User: How does a nanobody hold a helical surface where exposed hydrophobic side chains lie between acidic and polar ones? The target is the EKC/KEOPS complex subunit PCC1 from Pichia.

Target sequence: MPFPVSVQVNIPFGSIEQARIARDALRPDPVLKSDQSSLEYSVQDSQLNISVRGVDDRIVRVSVNNVLENLKTIIECFEVFSQSG

Starting nanobody: QVQLQESGGGLVQTGGSLRLSCKASGRNFIIFIAAWSRQAPGKQREFVASITGADGSTYYSGSVKGRFTVSRDNAKETVYLQMNDLKPEDSAVYYCAALIREDIGDGIRVRLYWGRGTQVTVSS

Modelled complex:
């Protein structure tokens, strides 16, 4: 099993459009590969689902922390730009 | 590095029009949402209008809907706010903001950037 460590992050948004914006903002351009980890993003309804896999706990923790930090910024943006909060 | 710079503010009479611009500059960035907010003296900053980068959907506060139009020129990395039928209560400092992704080294960074603001004053 090439990536035995995994973490799943599931985030509900107020709309499918918000979930798609978040997906696109977090997804790297086609910088393709890592031989130590992978991230997969999907949107179902208004929920963003992120699968983080990696070779060990340290690699997965670094990846998850980066995703969560960027996600915090995205969520704060939606709150600030919401017409009625 | 991304910087947002507003321009186009000034003094205008009631009923007049003004167009604000917000130019984004930097390297290797993508704007996912751009927005305008405003703050009058003694008041909290309030949302005015926003535009998404993907499909160009726009949203407006109730106080400006029908009078203001937000738009974007992707080739110029510039966001506009066309303000028509201006009223004295529209007087404020107007701020541009944008949700921006940057590629940095071996990762990405998503940040909310703010401009310095531009003053709009609507006289009676």

Expert: It has to cover the greasy patches without stranding polar groups. At the start, binder Ile33, Leu99, Val110 and Leu112 lie against target Ile21, Ile74, Cys77 and Phe81, while binder Arg101 reaches the loop carrying target Asp29. Numbering runs sequentially along each chain, without an antibody scheme. All structures and binding effects here are computed predictions, not measurements.

User: What does Tyr59Gly do to the binder?

Expert: It ranks about level with the start, which remains the running best. This CDR2 tyrosine rests on target Gln83, whereas glycine makes no lasting contact, so that packing seems dispensable.

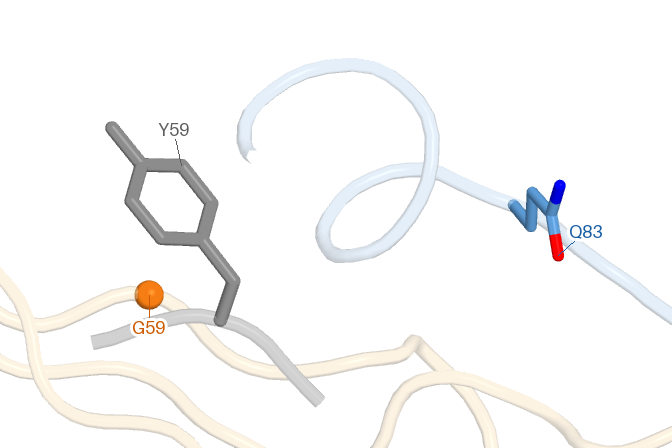
Tyr59Gly near target Gln83, with the old side chain gray, the new one orange and target residues blue. Here and below, any dashes link polar atoms that lie close in one sampled model; only those that persist from model to model count as bonds in the text.

User: And Arg101Asp, in CDR3?

Expert: Predicted affinity falls. Arginine hydrogen-bonds to the backbone of target Asp24 and Arg27 and forms a salt bridge with Asp29. Aspartate only grazes target Ala25 and Pro28, and is probably too short and unsuitably charged for this loop.

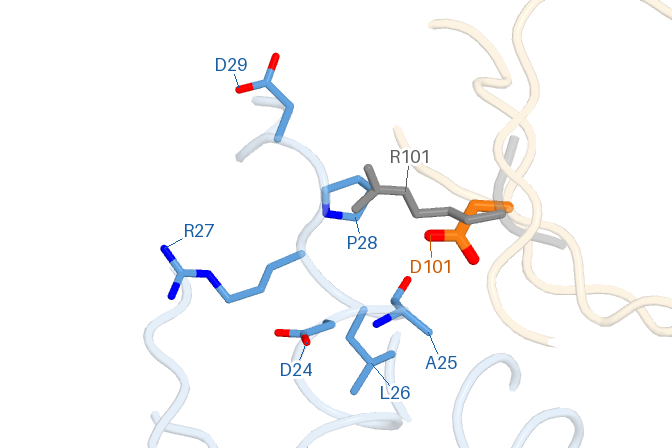
Arg101Asp beside target Asp24 through Asp29.

User: What about Leu99Asp/Arg101Asn?

Expert: The mutant ranks far lower, with no reliable placement on the target. Leu99 normally covers target Ile74 and Cys77, where burying a charge would be costly, and asparagine lacks arginine's reach. Either could be responsible.

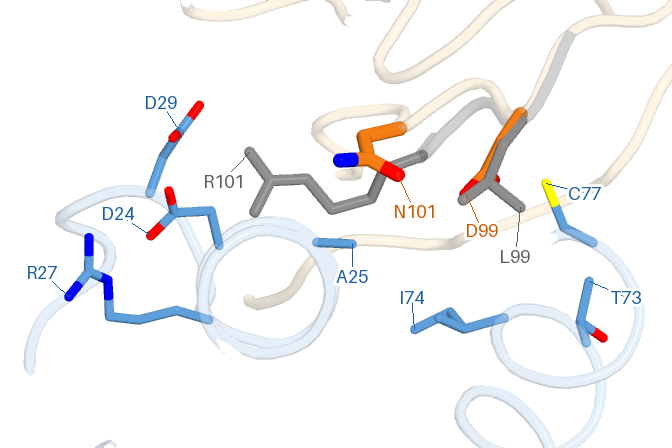
Leu99Asp/Arg101Asn laid onto the earlier pose, with target Asp24, Asp29, Ile74 and Cys77.

User: How does Tyr59Trp/Ile108Phe fare?

Expert: Predicted binding is about unchanged. Tryptophan finds no stable partner. In CDR3, phenylalanine keeps isoleucine's contact with target Leu26 but loses the backbone hydrogen bond to Asn70, and binder Ile33 sheds some packing. The start stays the running best.

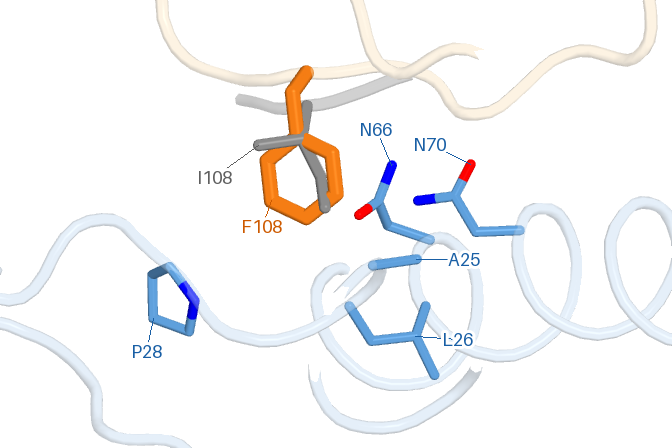
Ile108Phe with target Leu26, Asn66 and Asn70.

User: And Tyr59Arg/Val110Thr/Leu112Asn?

Expert: This is predicted to destabilize the complex severely, and no trustworthy pose emerges. In the running best, CDR3's Val110 sits against target Ala25, Asn70 and Ile74, and Leu112 against Phe81. Making both polar plausibly spoils that cover, though neither is isolated.

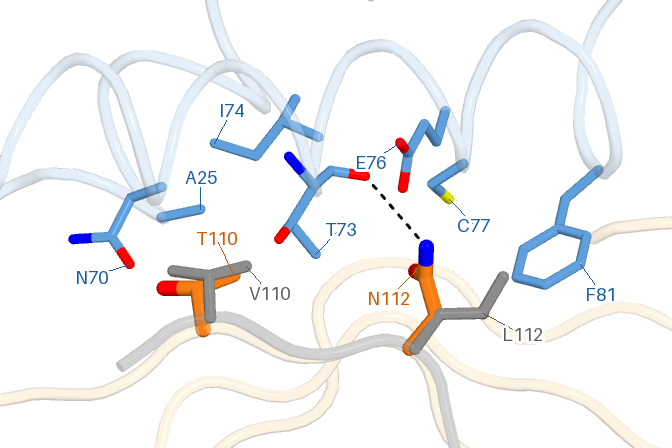
Val110Thr/Leu112Asn with target Ala25, Asn70, Ile74 and Phe81.

User: What happens with Ile33Tyr/Asp103Tyr?

Expert: The modelled interaction gets stronger, making this the running best. In CDR1, Tyr33 retains contact with target Ile21, Cys77 and Phe81, though not Phe78. In CDR3, Asp103 sits near the like-charged target Asp29, whereas tyrosine packs against it and forms a hydrogen bond. Relieving repulsion is a plausible benefit, but the substitutions share the credit.

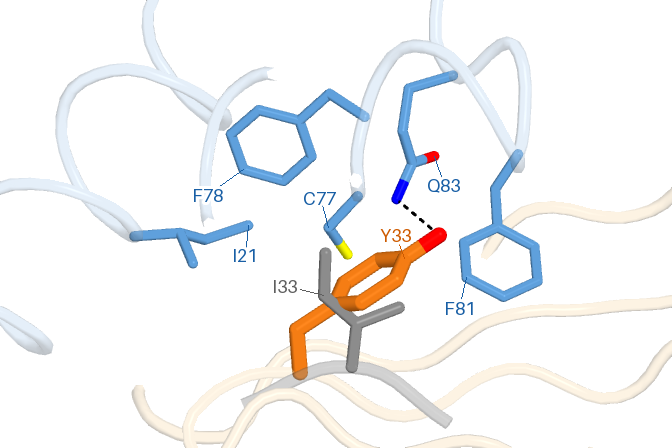
Ile33Tyr with target Ile21, Cys77, Phe78 and Phe81.

User: What does Tyr59Phe/Leu99Ala/Val110Ile do to that design?

Expert: It is predicted to diminish binding. Alanine keeps target Cys77 but no longer reaches Ile74. Ile110 adds packing against target Ala25 and Thr73, while Phe59 only skims the target's tail. Redistributing bulk within CDR3 may worsen the fit.

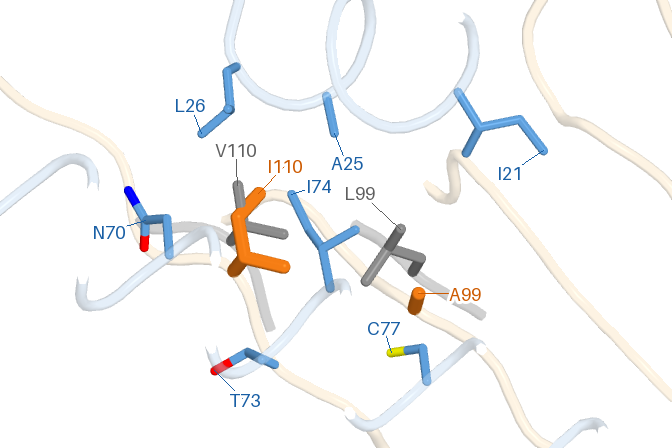
Leu99Ala/Val110Ile with target Ala25, Thr73, Ile74 and Cys77.

User: And Phe32Leu/Leu99Phe/Tyr103Arg?

Expert: Predicted affinity falls sharply. Binder Leu32 keeps target Ala25 but loses Asp24, and Arg103 gives up tyrosine's hold on target Asp29. Phe99 additionally reaches target Ile21, yet binder Ile108 and Val110 lose contacts, suggesting that the larger ring may displace CDR3.

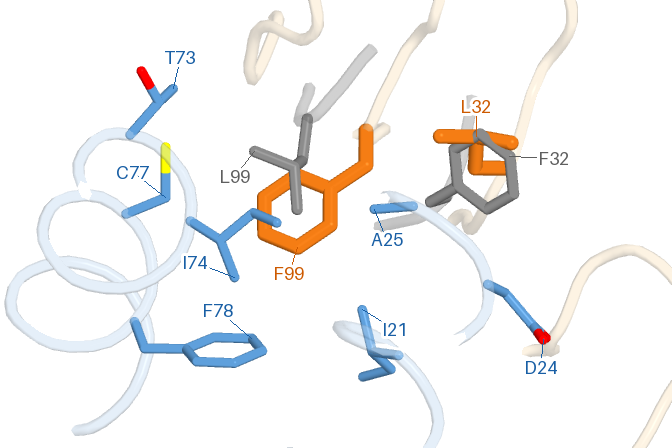
Phe32Leu/Leu99Phe with target Ile21, Asp24, Ala25, Ile74 and Cys77.

User: How about Leu99Trp/Leu112Asn?

Expert: It ranks much lower and has no dependable pose. The two leucines cover target Ile74, Cys77 and Phe81. Tryptophan may crowd that surface, while asparagine offers little hydrophobic packing.

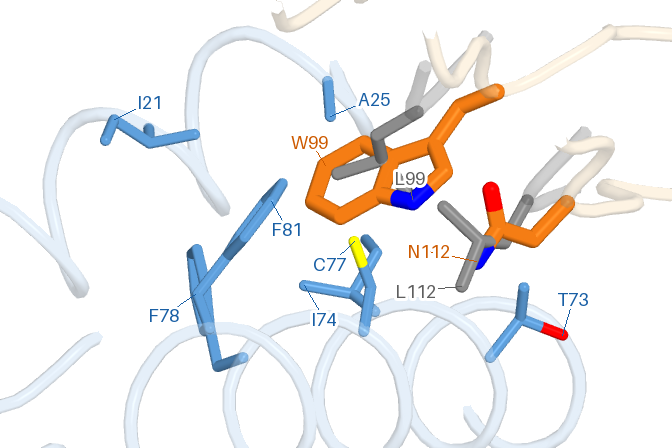
Leu99Trp/Leu112Asn with target Ile74, Cys77 and Phe81.

User: What does Phe32Ile do alone?

Expert: It is predicted to stabilize the complex and becomes the running best. Isoleucine preserves this CDR1 position's contacts with target Asp24 and Ala25 and adds Ile21. Its compact, beta-branched shape may sit better against the helix.

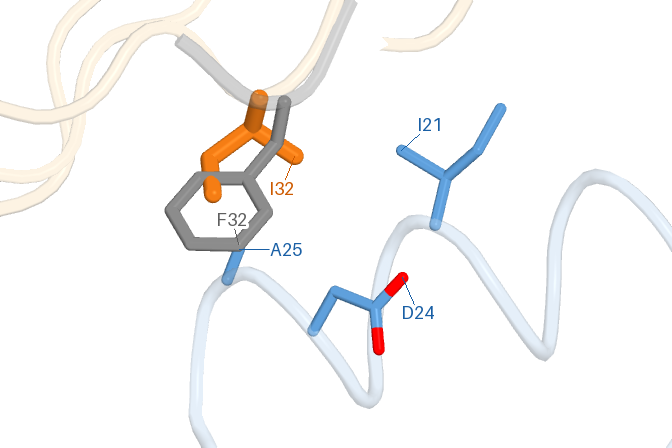
Phe32Ile with target Ile21, Asp24 and Ala25.

User: And Tyr59Arg/Ile108Val/Arg109Met?

Expert: The ranking hardly moves, so these are not carried forward. Arg59 gains a salt bridge with target Glu17. Val108 loses target Leu26 but retains backbone hydrogen bonds to Asn66 and Asn70, and either residue at binder 109 just brushes Asn70. Gain and loss may cancel.

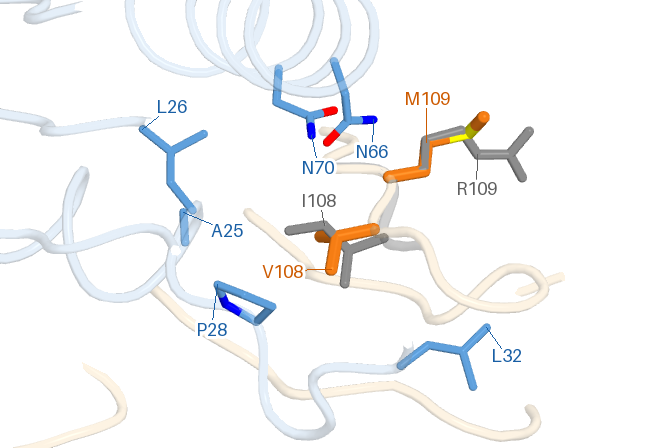
Ile108Val/Arg109Met with target Leu26, Asn66 and Asn70.

User: What about Tyr59Asn/Arg109Lys?

Expert: Modelled binding stays much the same, and the running best stands. Both positions are peripheral before and after. Binder Tyr103 loses its contacts with target Asp29, which suggests those are not essential.

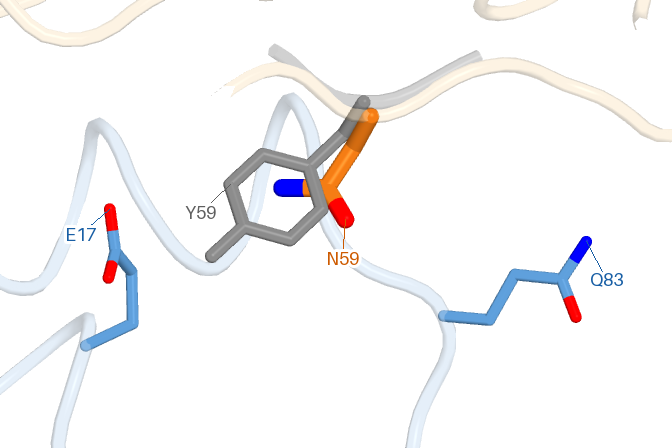
Tyr59Asn with target Glu17 and Gln83.

User: And Asp106Gly?

Expert: Predicted affinity holds steady, with no new running best. Either residue at this CDR3 position only skims target Leu32, and binder Tyr103 loses its packing there at no evident cost.

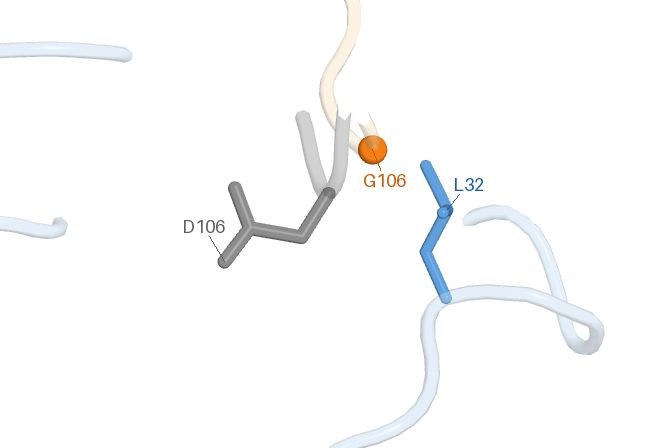
Asp106Gly beside target Leu32.

User: How does Thr52Ser/Arg101Trp/Leu112Thr fare?

Expert: The modelled interaction gets far weaker, leaving the pose uncertain. The substitutions alter CDR2's contact with target Ile21, the hydrogen bonds to the backbone of target Asp24, Ala25 and Arg27, and the cover over Cys77 and Phe81. Their effects cannot be separated.

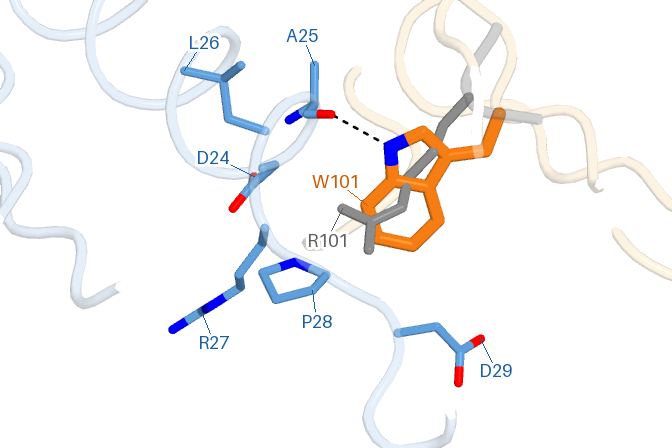
Arg101Trp beside target Asp24 through Asp29.

User: What about Gly53Ala/Ser57Lys/Arg101Lys?

Expert: This is predicted to boost binding and becomes the running best. In CDR2, Ser57 has no steady partner, whereas lysine packs against target Glu17 and forms a salt bridge. Lys101 keeps the backbone hydrogen bonds to target Asp24 and Arg27 and packs against Ala25. Binder position 53 stays out of contact. The new charge pair is an attractive explanation, but is not isolated.

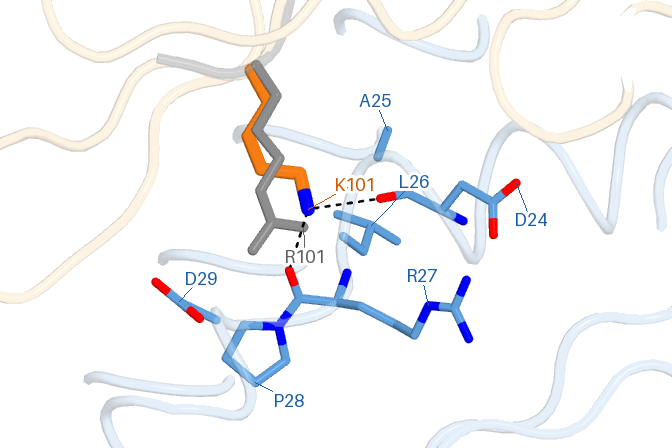
Arg101Lys beside target Asp24 through Asp29.

User: And Val110His?

Expert: Predicted affinity drops steeply. Histidine hydrogen-bonds to target Asn70 but loses valine's packing against Ala25 and Ile74 and its backbone bond to Thr73. Binder Leu99 and Lys101 also lose contacts. A polar ring appears to fit poorly between these helices.

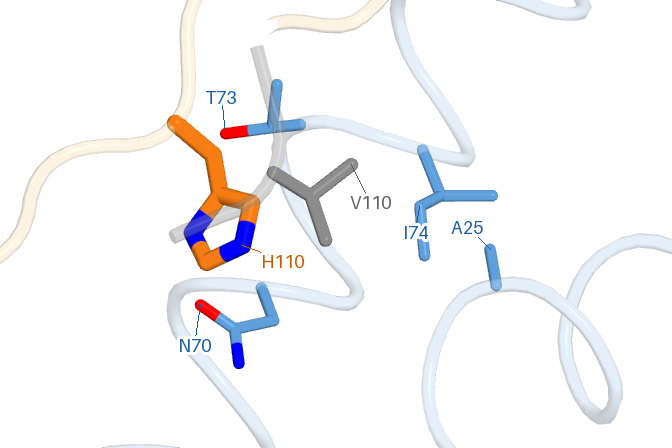
Val110His with target Ala25, Asn70, Thr73 and Ile74.

User: What does Val110Leu do?

Expert: It ranks lower than the running best. Leucine keeps valine's contacts and adds packing against target Thr73, so the contacts do not explain the decline. The space may simply suit a smaller side chain.

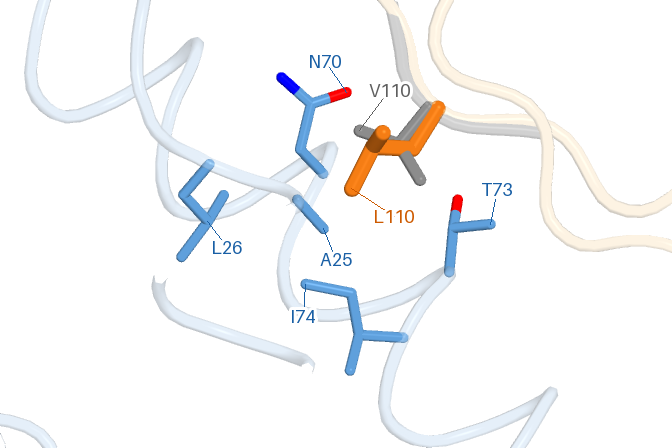
Val110Leu with target Ala25, Asn70, Thr73 and Ile74.

User: And Ala54Tyr/Tyr59Leu?

Expert: Predicted binding is essentially unchanged, and neither is kept. In CDR2, Tyr54 turns a glancing contact with target Asp24 into packing. However, Leu59 loses target Gln83, and binder Asp55 comes near the like-charged target Glu17, perhaps offsetting any gain.

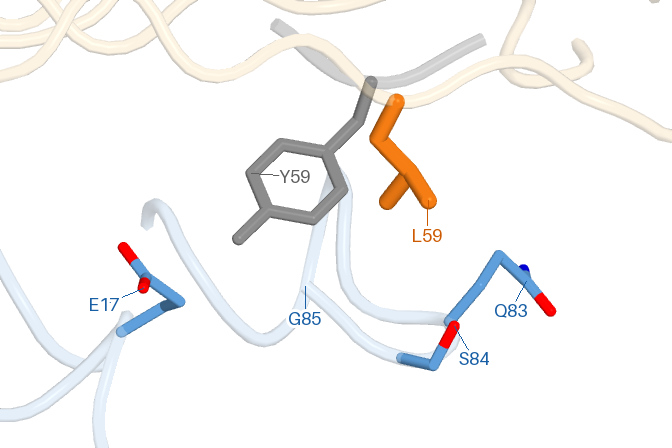
Tyr59Leu with target Glu17 and Gln83.

User: How about Tyr33Asn/Lys57Asp/Arg109Lys?

Expert: It is predicted to destabilize the complex greatly. Asn33 keeps target Ile21 and Phe81 but loses Cys77, and binder Trp114 slips off Phe81. Asp57 forfeits the salt bridge with target Glu17. Binder 109 remains marginal, so the other two substitutions are the likelier causes.

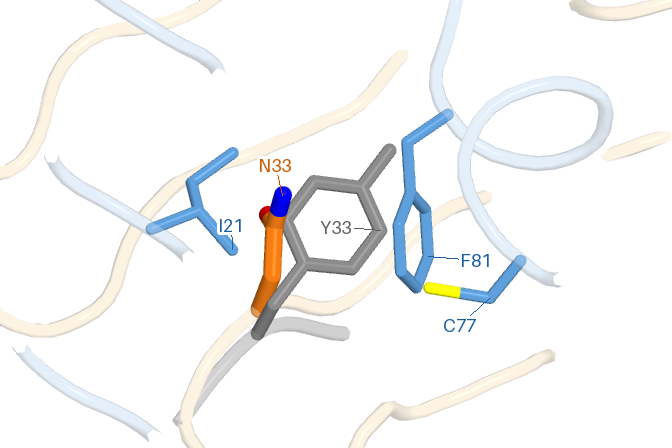
Tyr33Asn with target Ile21, Cys77 and Phe81.

User: Which design comes out best overall?

Expert: The one carrying Phe32Ile/Ile33Tyr/Gly53Ala/Ser57Lys/Arg101Lys/Asp103Tyr. It ranks far higher than the start, with a confidently predicted interface.

Final nanobody: QVQLQESGGGLVQTGGSLRLSCKASGRNFIIIYAAWSRQAPGKQREFVASITAADGKTYYSGSVKGRFTVSRDNAKETVYLQMNDLKPEDSAVYYCAALIKEYIGDGIRVRLYWGRGTQVTVSS

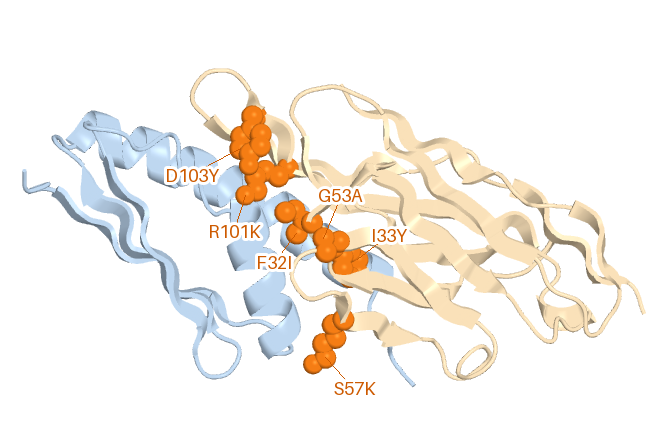
The whole final complex, with the target pale blue, the binder pale orange and side chains that differ from the start as orange spheres.

User: So what does this target want from a binder?

Expert: The predictions favor closely fitted hydrophobic cover. Binder Tyr33, Leu99 and Leu112 meet target Cys77, and Tyr33 and Leu112 join framework Phe47 and Trp114 around target Phe81. Against target Ala25, they favor compact, beta-branched residues: isoleucine at binder 32 and valine at 110. The backbone of binder 108 and 110 supplies hydrogen bonds to target Asn66, Asn70 and Thr73.

At the edges, they favor long, positive side chains: lysine at binder 57 for target Glu17, and lysine or arginine at 101 for the backbone of target Asp24 and Arg27. Binder 59, 106 and 109 appear tolerant.

They argue against aspartate at binder 101 and larger residues at 110. On the weaker evidence of combined substitutions, they also disfavor resizing Leu99, putting small polar residues at 33, 99 or 112, and placing acids near target Glu17 or Asp29.